# Reading a nanobody interface on an arsenic resistance regulator

The target is an arsenic resistance operon regulator from Gammaproteobacteria, or possibly one domain of it. The site spans helical surfaces, a short stretch of strand and the neighboring loops, and the binder is a nanobody of 117 residues.

Target sequence: MADLTPVMLCKCLADDTRLSAVMLLSRFGEVCVCDLVSALSLPQSTVSRHLAQLRSCGIVQDRRAGQWVHYRLSETMPDWAFAVISQLTGAAAASRGALLKRAANCC

Starting nanobody: QWQLVESGGGLVQAGGSLRLSCTASGFTFTRYNFGWYRQTAGNEREWVAFIDIGGGTDYADSVKGRFTISRDNAKNTVYLQMNSLKPEDTAVYYCAARSVYRAPDSWGQGTPVTVSS

A model of the two together, with the target as the first chain:
């Protein structure tokens, strides 16, 4: 992927599922796809498609561990993009308390 | 290389207040979530409070309404404001850092807090 631009970041985060996934990874660190599916309460194919979009943007990265795929925030994400994500997770946390509580039970 | 140093512990009367500090060095501080834990002799560490990279907080039921966690990214410091202290709060308090990238926690050495009746 070419260098991440502000427009690319905004487009990649302009979705409730993708924003929620990023919030979960920010709070819990590396999370397996199965736990993300459970916390988000969406079909696995839907979650996997959104995670692939986040990966294409350079916001998340995957790691295979046997038959399991894990995701985390990208270690190569630019500092400015990380700062934007930090602000978004702070702003969104109050309205997504149920999501965070579900994730705490599985993650 | 990486260091978390707690300070601010001590002896205080029940009903009193203390503010604990946890200063981080060798970290990219803004990329870490932080927590406070406490431990009494012979027991496992007990989670007390949590703060994420965006400033979202959560607390153990036993301290809700009395303790407040905060962070100052400019000073690379996490705080725990402890009000209305009870003898049950007597413990060694530990700061922990968790990278948003990988799971292993980094821990401080601990700061002892004694609350006398």
């Amino acid at each position: 992927m070419a260098d991440l631009t502000p427009v690319m970041l905004c487009k990649c985060l302009a979705d409730d599922t993708r924003l929620s996934a990023v919030m979960l990874l920010s709070r819990f660190g590396e999370v397996c796809v199965c736990d993300l599916v459970s916390a988000l309460s969406l079909p696995q194919s839907t979650v996997s498609r959104h995670l692939a979009q986040l990966r294409s943007c350079g916001i998340v990265q995957d790691r295979r561990a046997g038959q399991w795929v894990h995701y985390r925030l990208s270690e190569t994400m630019p500092d400015w993009a990380f700062a934007v994500i930090s602000q978004l997770t702070g702003a969104a946390a109050a309205s997504r308390g149920a999501l965070l509580k579900r994730a705490a039970n599985c993650c | 290389q990486w260091q978390l140093v707690e300070s601010g512990g001590g002896l205080v009367q029940a009903g009193g207040s203390l503010r604990l500090s946890c200063t981080a060095s060798g970290f990219t501080f803004t990329r870490y979530n932080f927590g406070w834990y406490r431990q009494t002799a012979g027991n496992e560490r007990e989670w007390v409070a949590f703060i994420d990279i965006g400033g979202g907080t959560d607390y153990a039921d036993s301290v809700k309404g009395r303790f407040t966690i905060s962070r100052d990214n400019a000073k690379n410091t996490v705080y725990l404001q402890m009000n209305s202290l009870k003898p049950e709060d007597t413990a060694v308090y530990y700061c922990a850092a968790r990278s948003v990238y990988r799971a292993p926690d980094s821990w401080g050495q601990g700061t002892p807090v004694t609350v006398s009746s």

Residues are numbered sequentially along each chain, not by an antibody scheme. Every structure and every shift in binding described here is predicted, not measured.

## The CDR1 and CDR2 contacts

Trial 1 changes the nanobody's Thr30 to Arg, Asn33 to Ser and Phe50 to Tyr. Thr30 grazes the target's Phe82, Asn33 hydrogen-bonds to the backbone of target Ser26 and Arg27, and Phe50 rests against that arginine. The binder ends up with far worse predicted binding and no reliable placement on the target. Serine may be too short to reach the backbone, though any of the changes could be responsible.

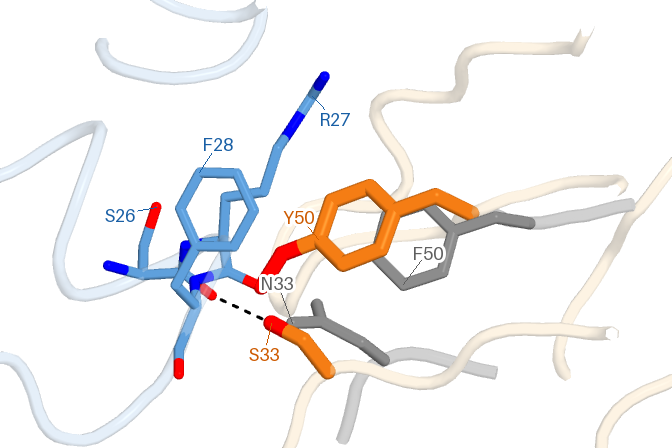
Asn33 to Ser and Phe50 to Tyr near target Ser26, Arg27 and Phe28, with old side chains gray, new ones orange and target residues blue. The close-ups each come from a single predicted structure, whose polar contacts are dashed; the description keeps to bonds found in a majority of the models.

Trial 2 changes Arg31 to Asn. The arginine forms a salt bridge with target Asp79, hydrogen-bonds to the backbone of target Met77 and lies against target Phe82. The variant is modelled as a severely compromised binder with an uncertain position. Asparagine probably lacks the reach and charge for this job.

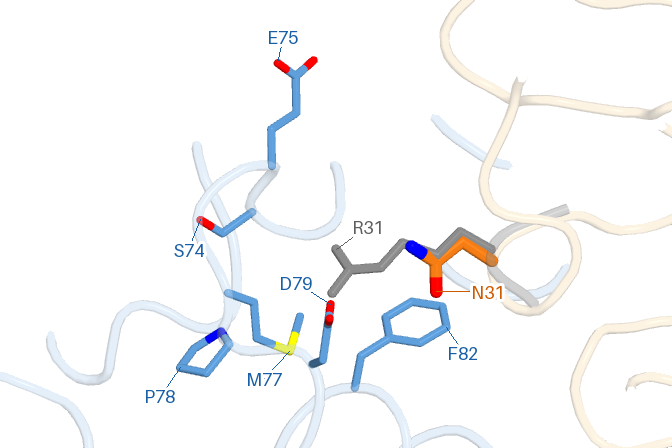
Arg31 to Asn, overlaid on the earlier pose, near target Met77, Asp79 and Phe82.

Trial 3 changes that same Arg31 to Trp, and Phe50, the neighbor of target Arg27, to Asp. There is reason to expect much weaker binding, and no convincing complex emerges. Losing the salt bridge, the Phe50 packing or both could explain it.

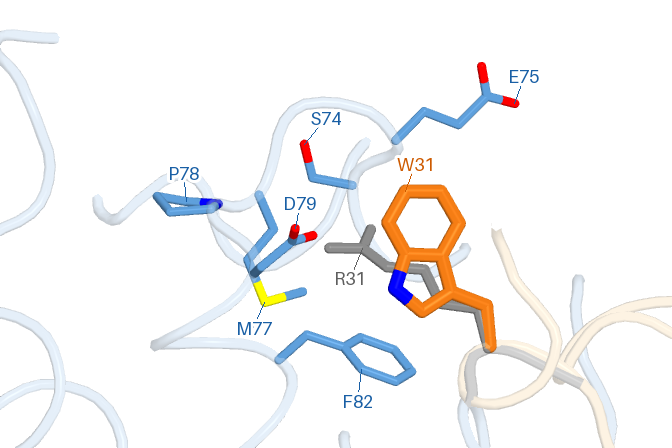
Arg31 to Trp, overlaid on the earlier pose, near target Asp79 and Phe82.

Trial 4 changes Asp58, which has no lasting target contact, to Glu. Afterward, predicted affinity is about the same, so the starting design stays. The longer side chain forms a salt bridge with target Arg27, but exposed charge pairs often gain little over contact with water.

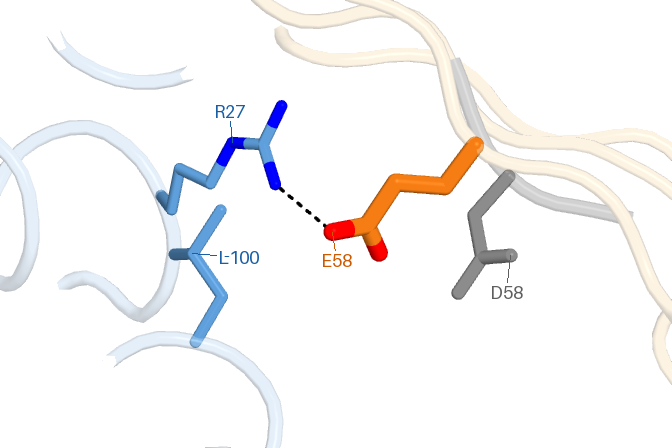
Asp58 to Glu, with target Arg27 and Leu100.

Trial 5 combines Ile53 to Val, Asp58 to Glu and Pro104 to Gly. Of the old residues, only Ile53 steadily touches the target, at Ser26, Phe82 and Ser86. This nanobody is predicted to bind far better and becomes the best design so far.

Val53 keeps the contacts with target Phe82 and Ser86, Glu58 pairs with target Arg27, and Gly104 makes no steady contact. Meanwhile, Asp52 loses its salt bridge to target Arg27, and Arg31 and Asn33 lose their bonds to the target backbone at Met77 and Arg27, respectively. These contacts do not explain the gain. A better fit for valine or a more flexible CDR3 might, but neither is tested alone.

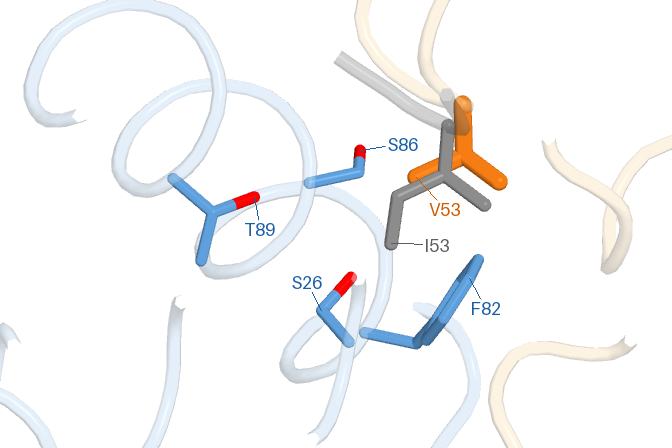
Ile53 to Val, with target Ser26, Phe82 and Ser86.

## Around the target's Arg27 to Glu30

Trial 6 changes Asp52 to Asn and Ala103 to Met. Asp52 now only brushes target Gly90, while Ala103 skims target Phe28, Gly29 and Glu30. The variant is computed to be a much poorer binder, with no dependable docking. Methionine may crowd the target, or the charge of Asp52 may matter.

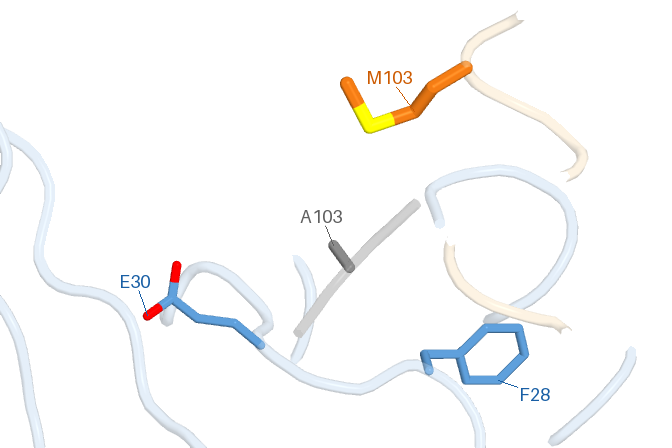
Ala103 to Met, overlaid on the earlier pose, near target Phe28 and Glu30.

Trial 7 changes Tyr32 to His, Arg98 to Gln and Gly104 to Asp. Arg98 leans on target Phe28, and the others have no steady contact. Binding is expected to be weaker. Gln98 only grazes target Arg27 and Phe28, and the nanobody's Val100 loses its contact with target Ser26. Looser packing is a plausible cause, though it cannot be pinned on one change.

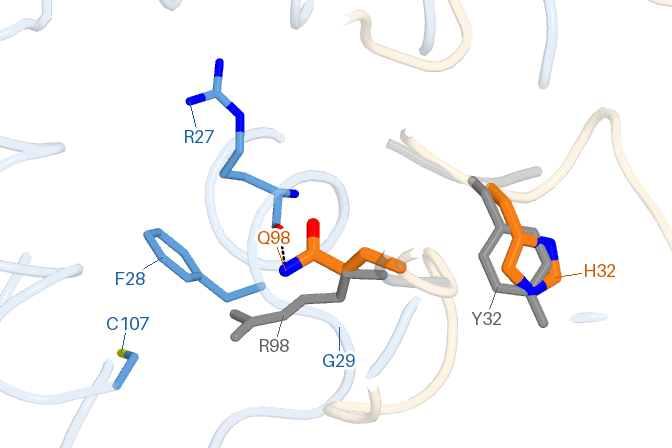
Arg98 to Gln and Tyr32 to His, with target Arg27, Phe28 and Gly29.

Trial 8 changes Glu58, the salt-bridge partner of target Arg27, back to Asp. After this change, predicted affinity is higher, making this the best design so far. The bridge disappears, while the nanobody's Arg98 gains a hydrogen bond to the backbone of target Phe28. Together with trial 4, this suggests that a bridge from position 58 brings no net benefit.

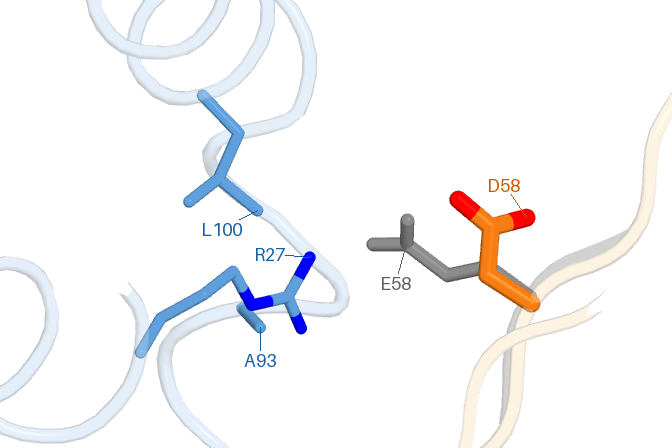
Glu58 to Asp, with target Arg27, Ala93 and Leu100.

Trial 9 changes Asp52 to Tyr, Gly54 to Asp and Ser99 to Asn. Asp52 lightly touches target Arg27 and Gly90, the Gly54 backbone hydrogen-bonds to target Gln87, and Ser99 brushes target Gly29. The nanobody ends up with worse predicted binding.

Tyr52 lies against target Arg27, Asp54 forms a salt bridge with that arginine and meets target Ser86, Thr89 and Gly90, and Asn99 has no steady partner. However, Phe50 leaves target Arg27, Val53 leaves target Ser86, and Arg98 loses its hydrogen bond. The new contacts seem to displace more useful ones.

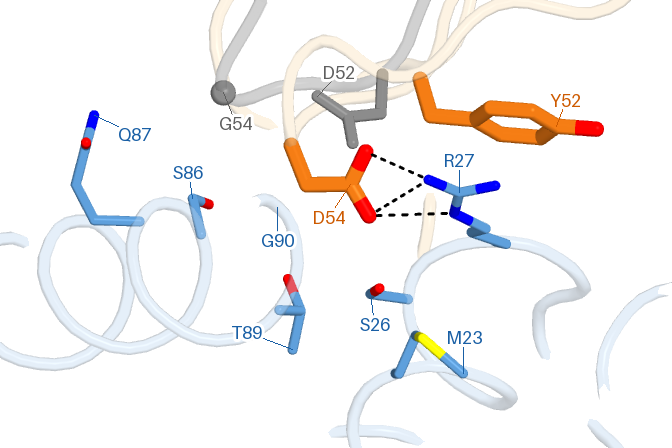
Gly54 to Asp and Asp52 to Tyr, with target Arg27, Ser86, Gln87 and Gly90.

Trial 10 changes Ala103, at the edge of target Phe28 to Glu30, to Ile. The variant is modelled as a far weaker binder and cannot be placed reliably. As with methionine, there is probably too little room for a large side chain.

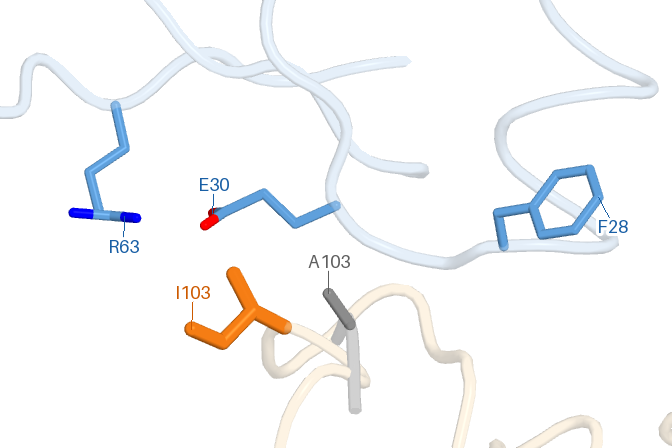
Ala103 to Ile, with target Phe28, Glu30 and Arg63.

Trial 11 changes Arg98 to Phe. The arginine both rests on target Phe28 and hydrogen-bonds to its backbone. There is reason to expect much weaker binding, with no clear arrangement of the complex. A phenyl ring cannot donate that bond and may be too rigid for the space.

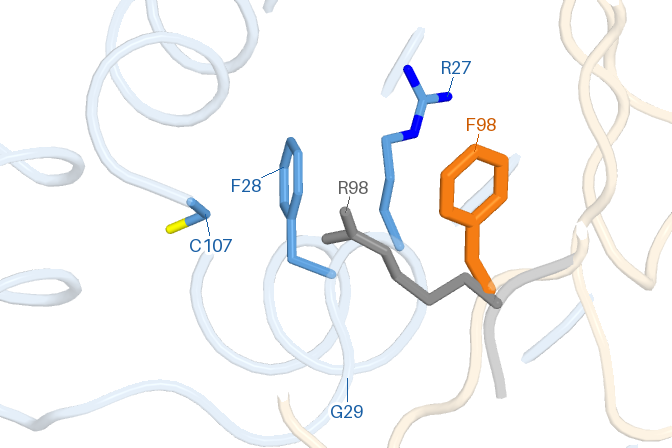
Arg98 to Phe, overlaid on the earlier pose, near target Arg27, Phe28 and Gly29.

Trial 12 changes Ser99, which just reaches target Gly29, to Glu. Afterward, computed affinity is far lower and the binding geometry is uncertain. So slight a contact does not explain this, although added bulk or charge could disturb CDR3.

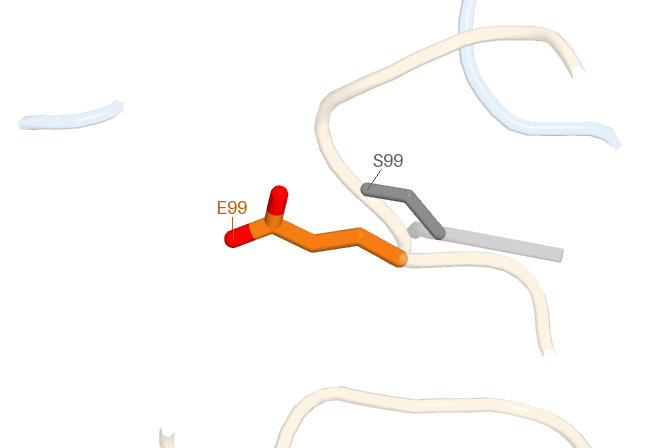
Ser99 to Glu, with no target residue close enough to draw.

Trial 13 changes Asp52, in light contact with target Arg27 and Gly90, to Thr. The nanobody is predicted to bind far worse and finds no well-defined position. Aspartate may help shape CDR2 or complement the nearby arginine's charge.

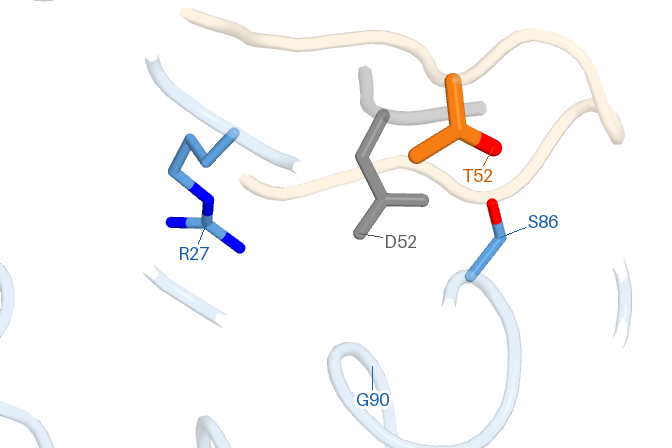
Asp52 to Thr, with target Arg27, Ser86 and Gly90.

## Beside the target's Ser26

Trial 14 changes Tyr32 to His and Asn33 to His. Tyr32 has no steady contact, while Asn33 hydrogen-bonds to the backbone of target Ser26. The variant is modelled as an improved binder and becomes the best design so far.

His33 keeps that bond, adds a hydrogen bond to the serine's side chain and nestles against target Ser26 and Arg27. His32 has no steady partner, Arg98 loses its bond to target Phe28, and Val100 loses its packing with target Ser26. The contacts point to His33 as the likelier contributor, but this trial does not separate the changes.

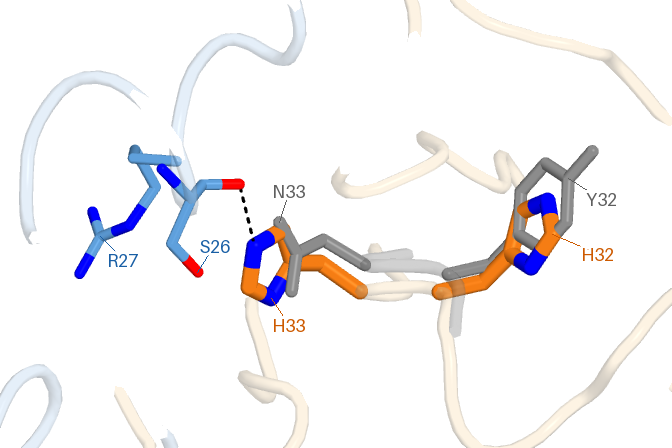
Asn33 to His and Tyr32 to His, with target Ser26 and Arg27.

Trial 15 changes His33, with those bonds and packing contacts, to Gln. Binding is expected to be much weaker. Glutamine bonds to the backbone of target Ser26 and Arg27 and touches the arginine, but loses the side-chain bond and packing at the serine. The ring's fit there therefore appears to matter.

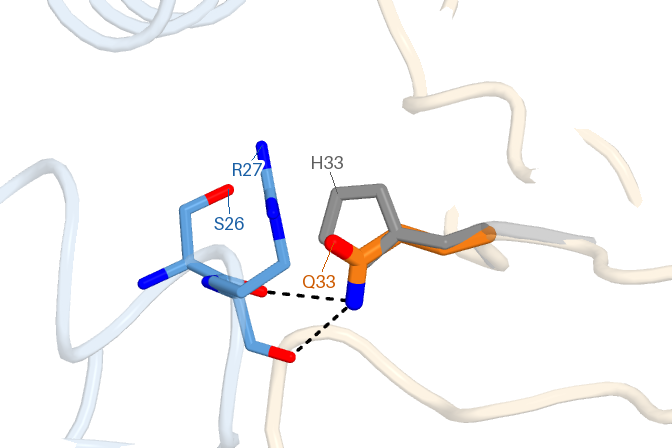
His33 to Gln, with target Ser26 and Arg27.

Trial 16 changes His33 to Asn, Arg98 to Gln and Arg102 to Gly. His33 holds target Ser26, Arg98 skims target Arg27 and Phe28, and Arg102 skims target Phe28 to Glu30. After these changes, predicted affinity is far lower.

Asn33 keeps only the bond to the target Ser26 backbone, and Gln98 and Gly102 make glancing contacts. The nanobody's Tyr101 backbone gains a bond to target Arg72, while Gly54 loses its bond to target Gln87. Losing the histidine probably contributes, though the arginines may too.

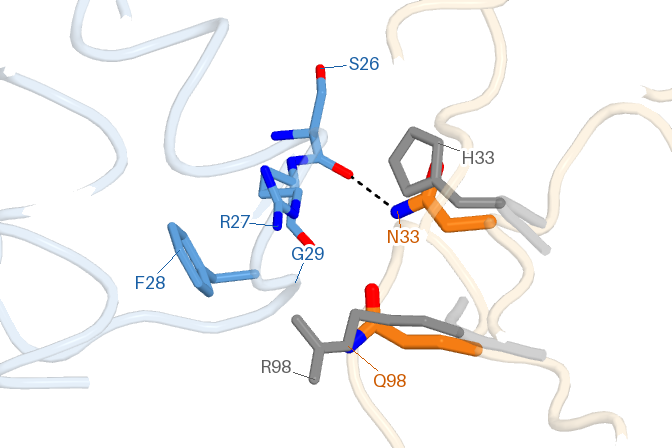
His33 to Asn and Arg98 to Gln, with target Ser26 to Gly29.

## Across the target's Leu73, Phe82 and Phe28

Trial 17 changes Asp52 to Glu and Tyr101 to Trp. Asp52 grazes target Gly90, and Tyr101 lies against target Leu73 and Glu75. The binder ends up with far worse computed binding. Trp101 keeps the same partners and Glu52 forms a salt bridge with target Arg27, but His33 loses its bond to the side chain of target Ser26. Either larger residue might nudge the interface out of alignment.

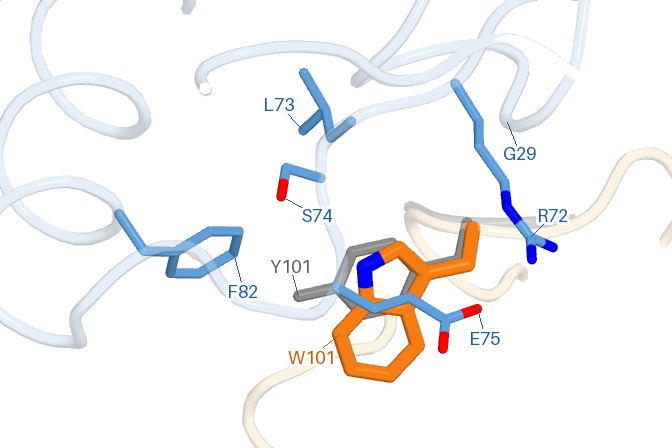
Tyr101 to Trp, with target Arg72 to Glu75 and Phe82.

Trial 18 changes Arg31 to Ala and Val100 to Asn. Both touch target Phe82, with Arg31 also pairing with target Asp79 and Val100 meeting target Leu73. The variant is predicted to be a badly compromised binder, without a trustworthy placement. Removing a salt bridge and putting a polar group on a hydrophobic patch could each be costly.

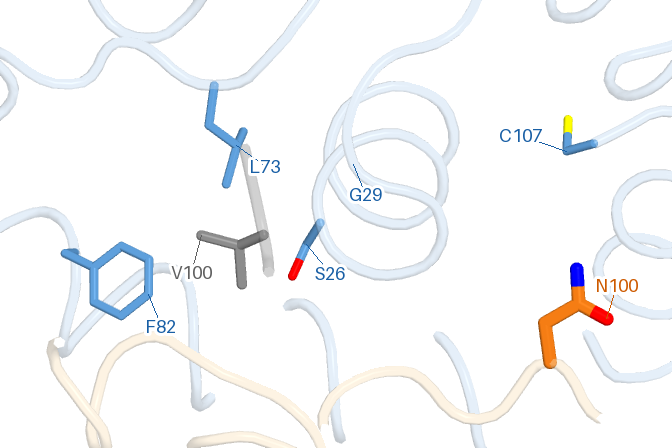
Val100 to Asn, overlaid on the earlier pose, near target Leu73 and Phe82.

Trial 19 changes only Arg98, now in glancing contact with target Arg27 and Phe28, to Gln. There is reason to expect much weaker binding, and the complex is poorly defined. The contacts do not account for this, so arginine may support CDR3 or supply a useful charge.

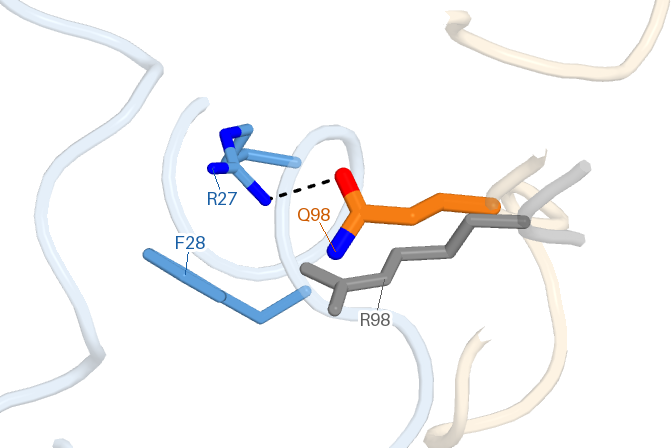
Arg98 to Gln, with target Arg27 and Phe28.

## The whole interface

The best design overall comes from trial 14 and carries Tyr32 to His, Asn33 to His, Ile53 to Val and Pro104 to Gly. It is predicted to bind far better than the start, with a confidently modelled interface.

Final nanobody: QWQLVESGGGLVQAGGSLRLSCTASGFTFTRHHFGWYRQTAGNEREWVAFIDVGGGTDYADSVKGRFTISRDNAKNTVYLQMNSLKPEDTAVYYCAARSVYRAGDSWGQGTPVTVSS

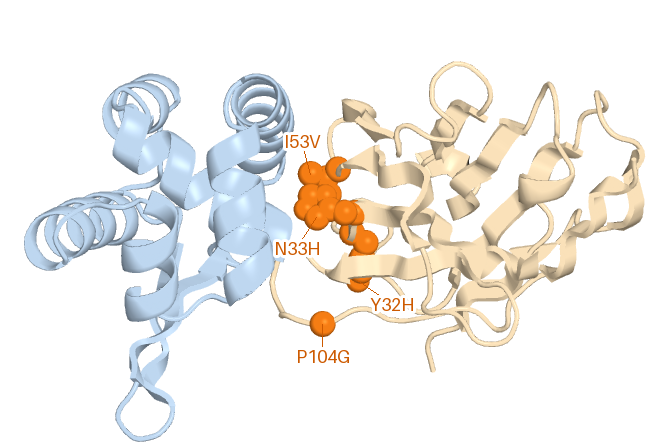
The final complex, with the target pale blue, the binder pale orange and side chains that differ from the start as orange spheres.

The predictions favor a long, positive side chain at nanobody position 31, reaching target Asp79 and Phe82, and a histidine at 33 against target Ser26. They favor compact hydrophobic residues at 53 and 100 around target Phe82. The preferred design also keeps Phe50 against target Arg27, Tyr101 against target Leu73 and Glu75, and the Gly54 backbone bonded to target Gln87. Among these positions, only 31 and 33 are tested on their own.

At the rim, the predictions favor keeping Asp52 and Arg98, with small residues at 99 and 103, however light their contacts look. They argue against adding bulk there, and against chasing salt bridges to target Arg27 from positions 52, 54 or 58.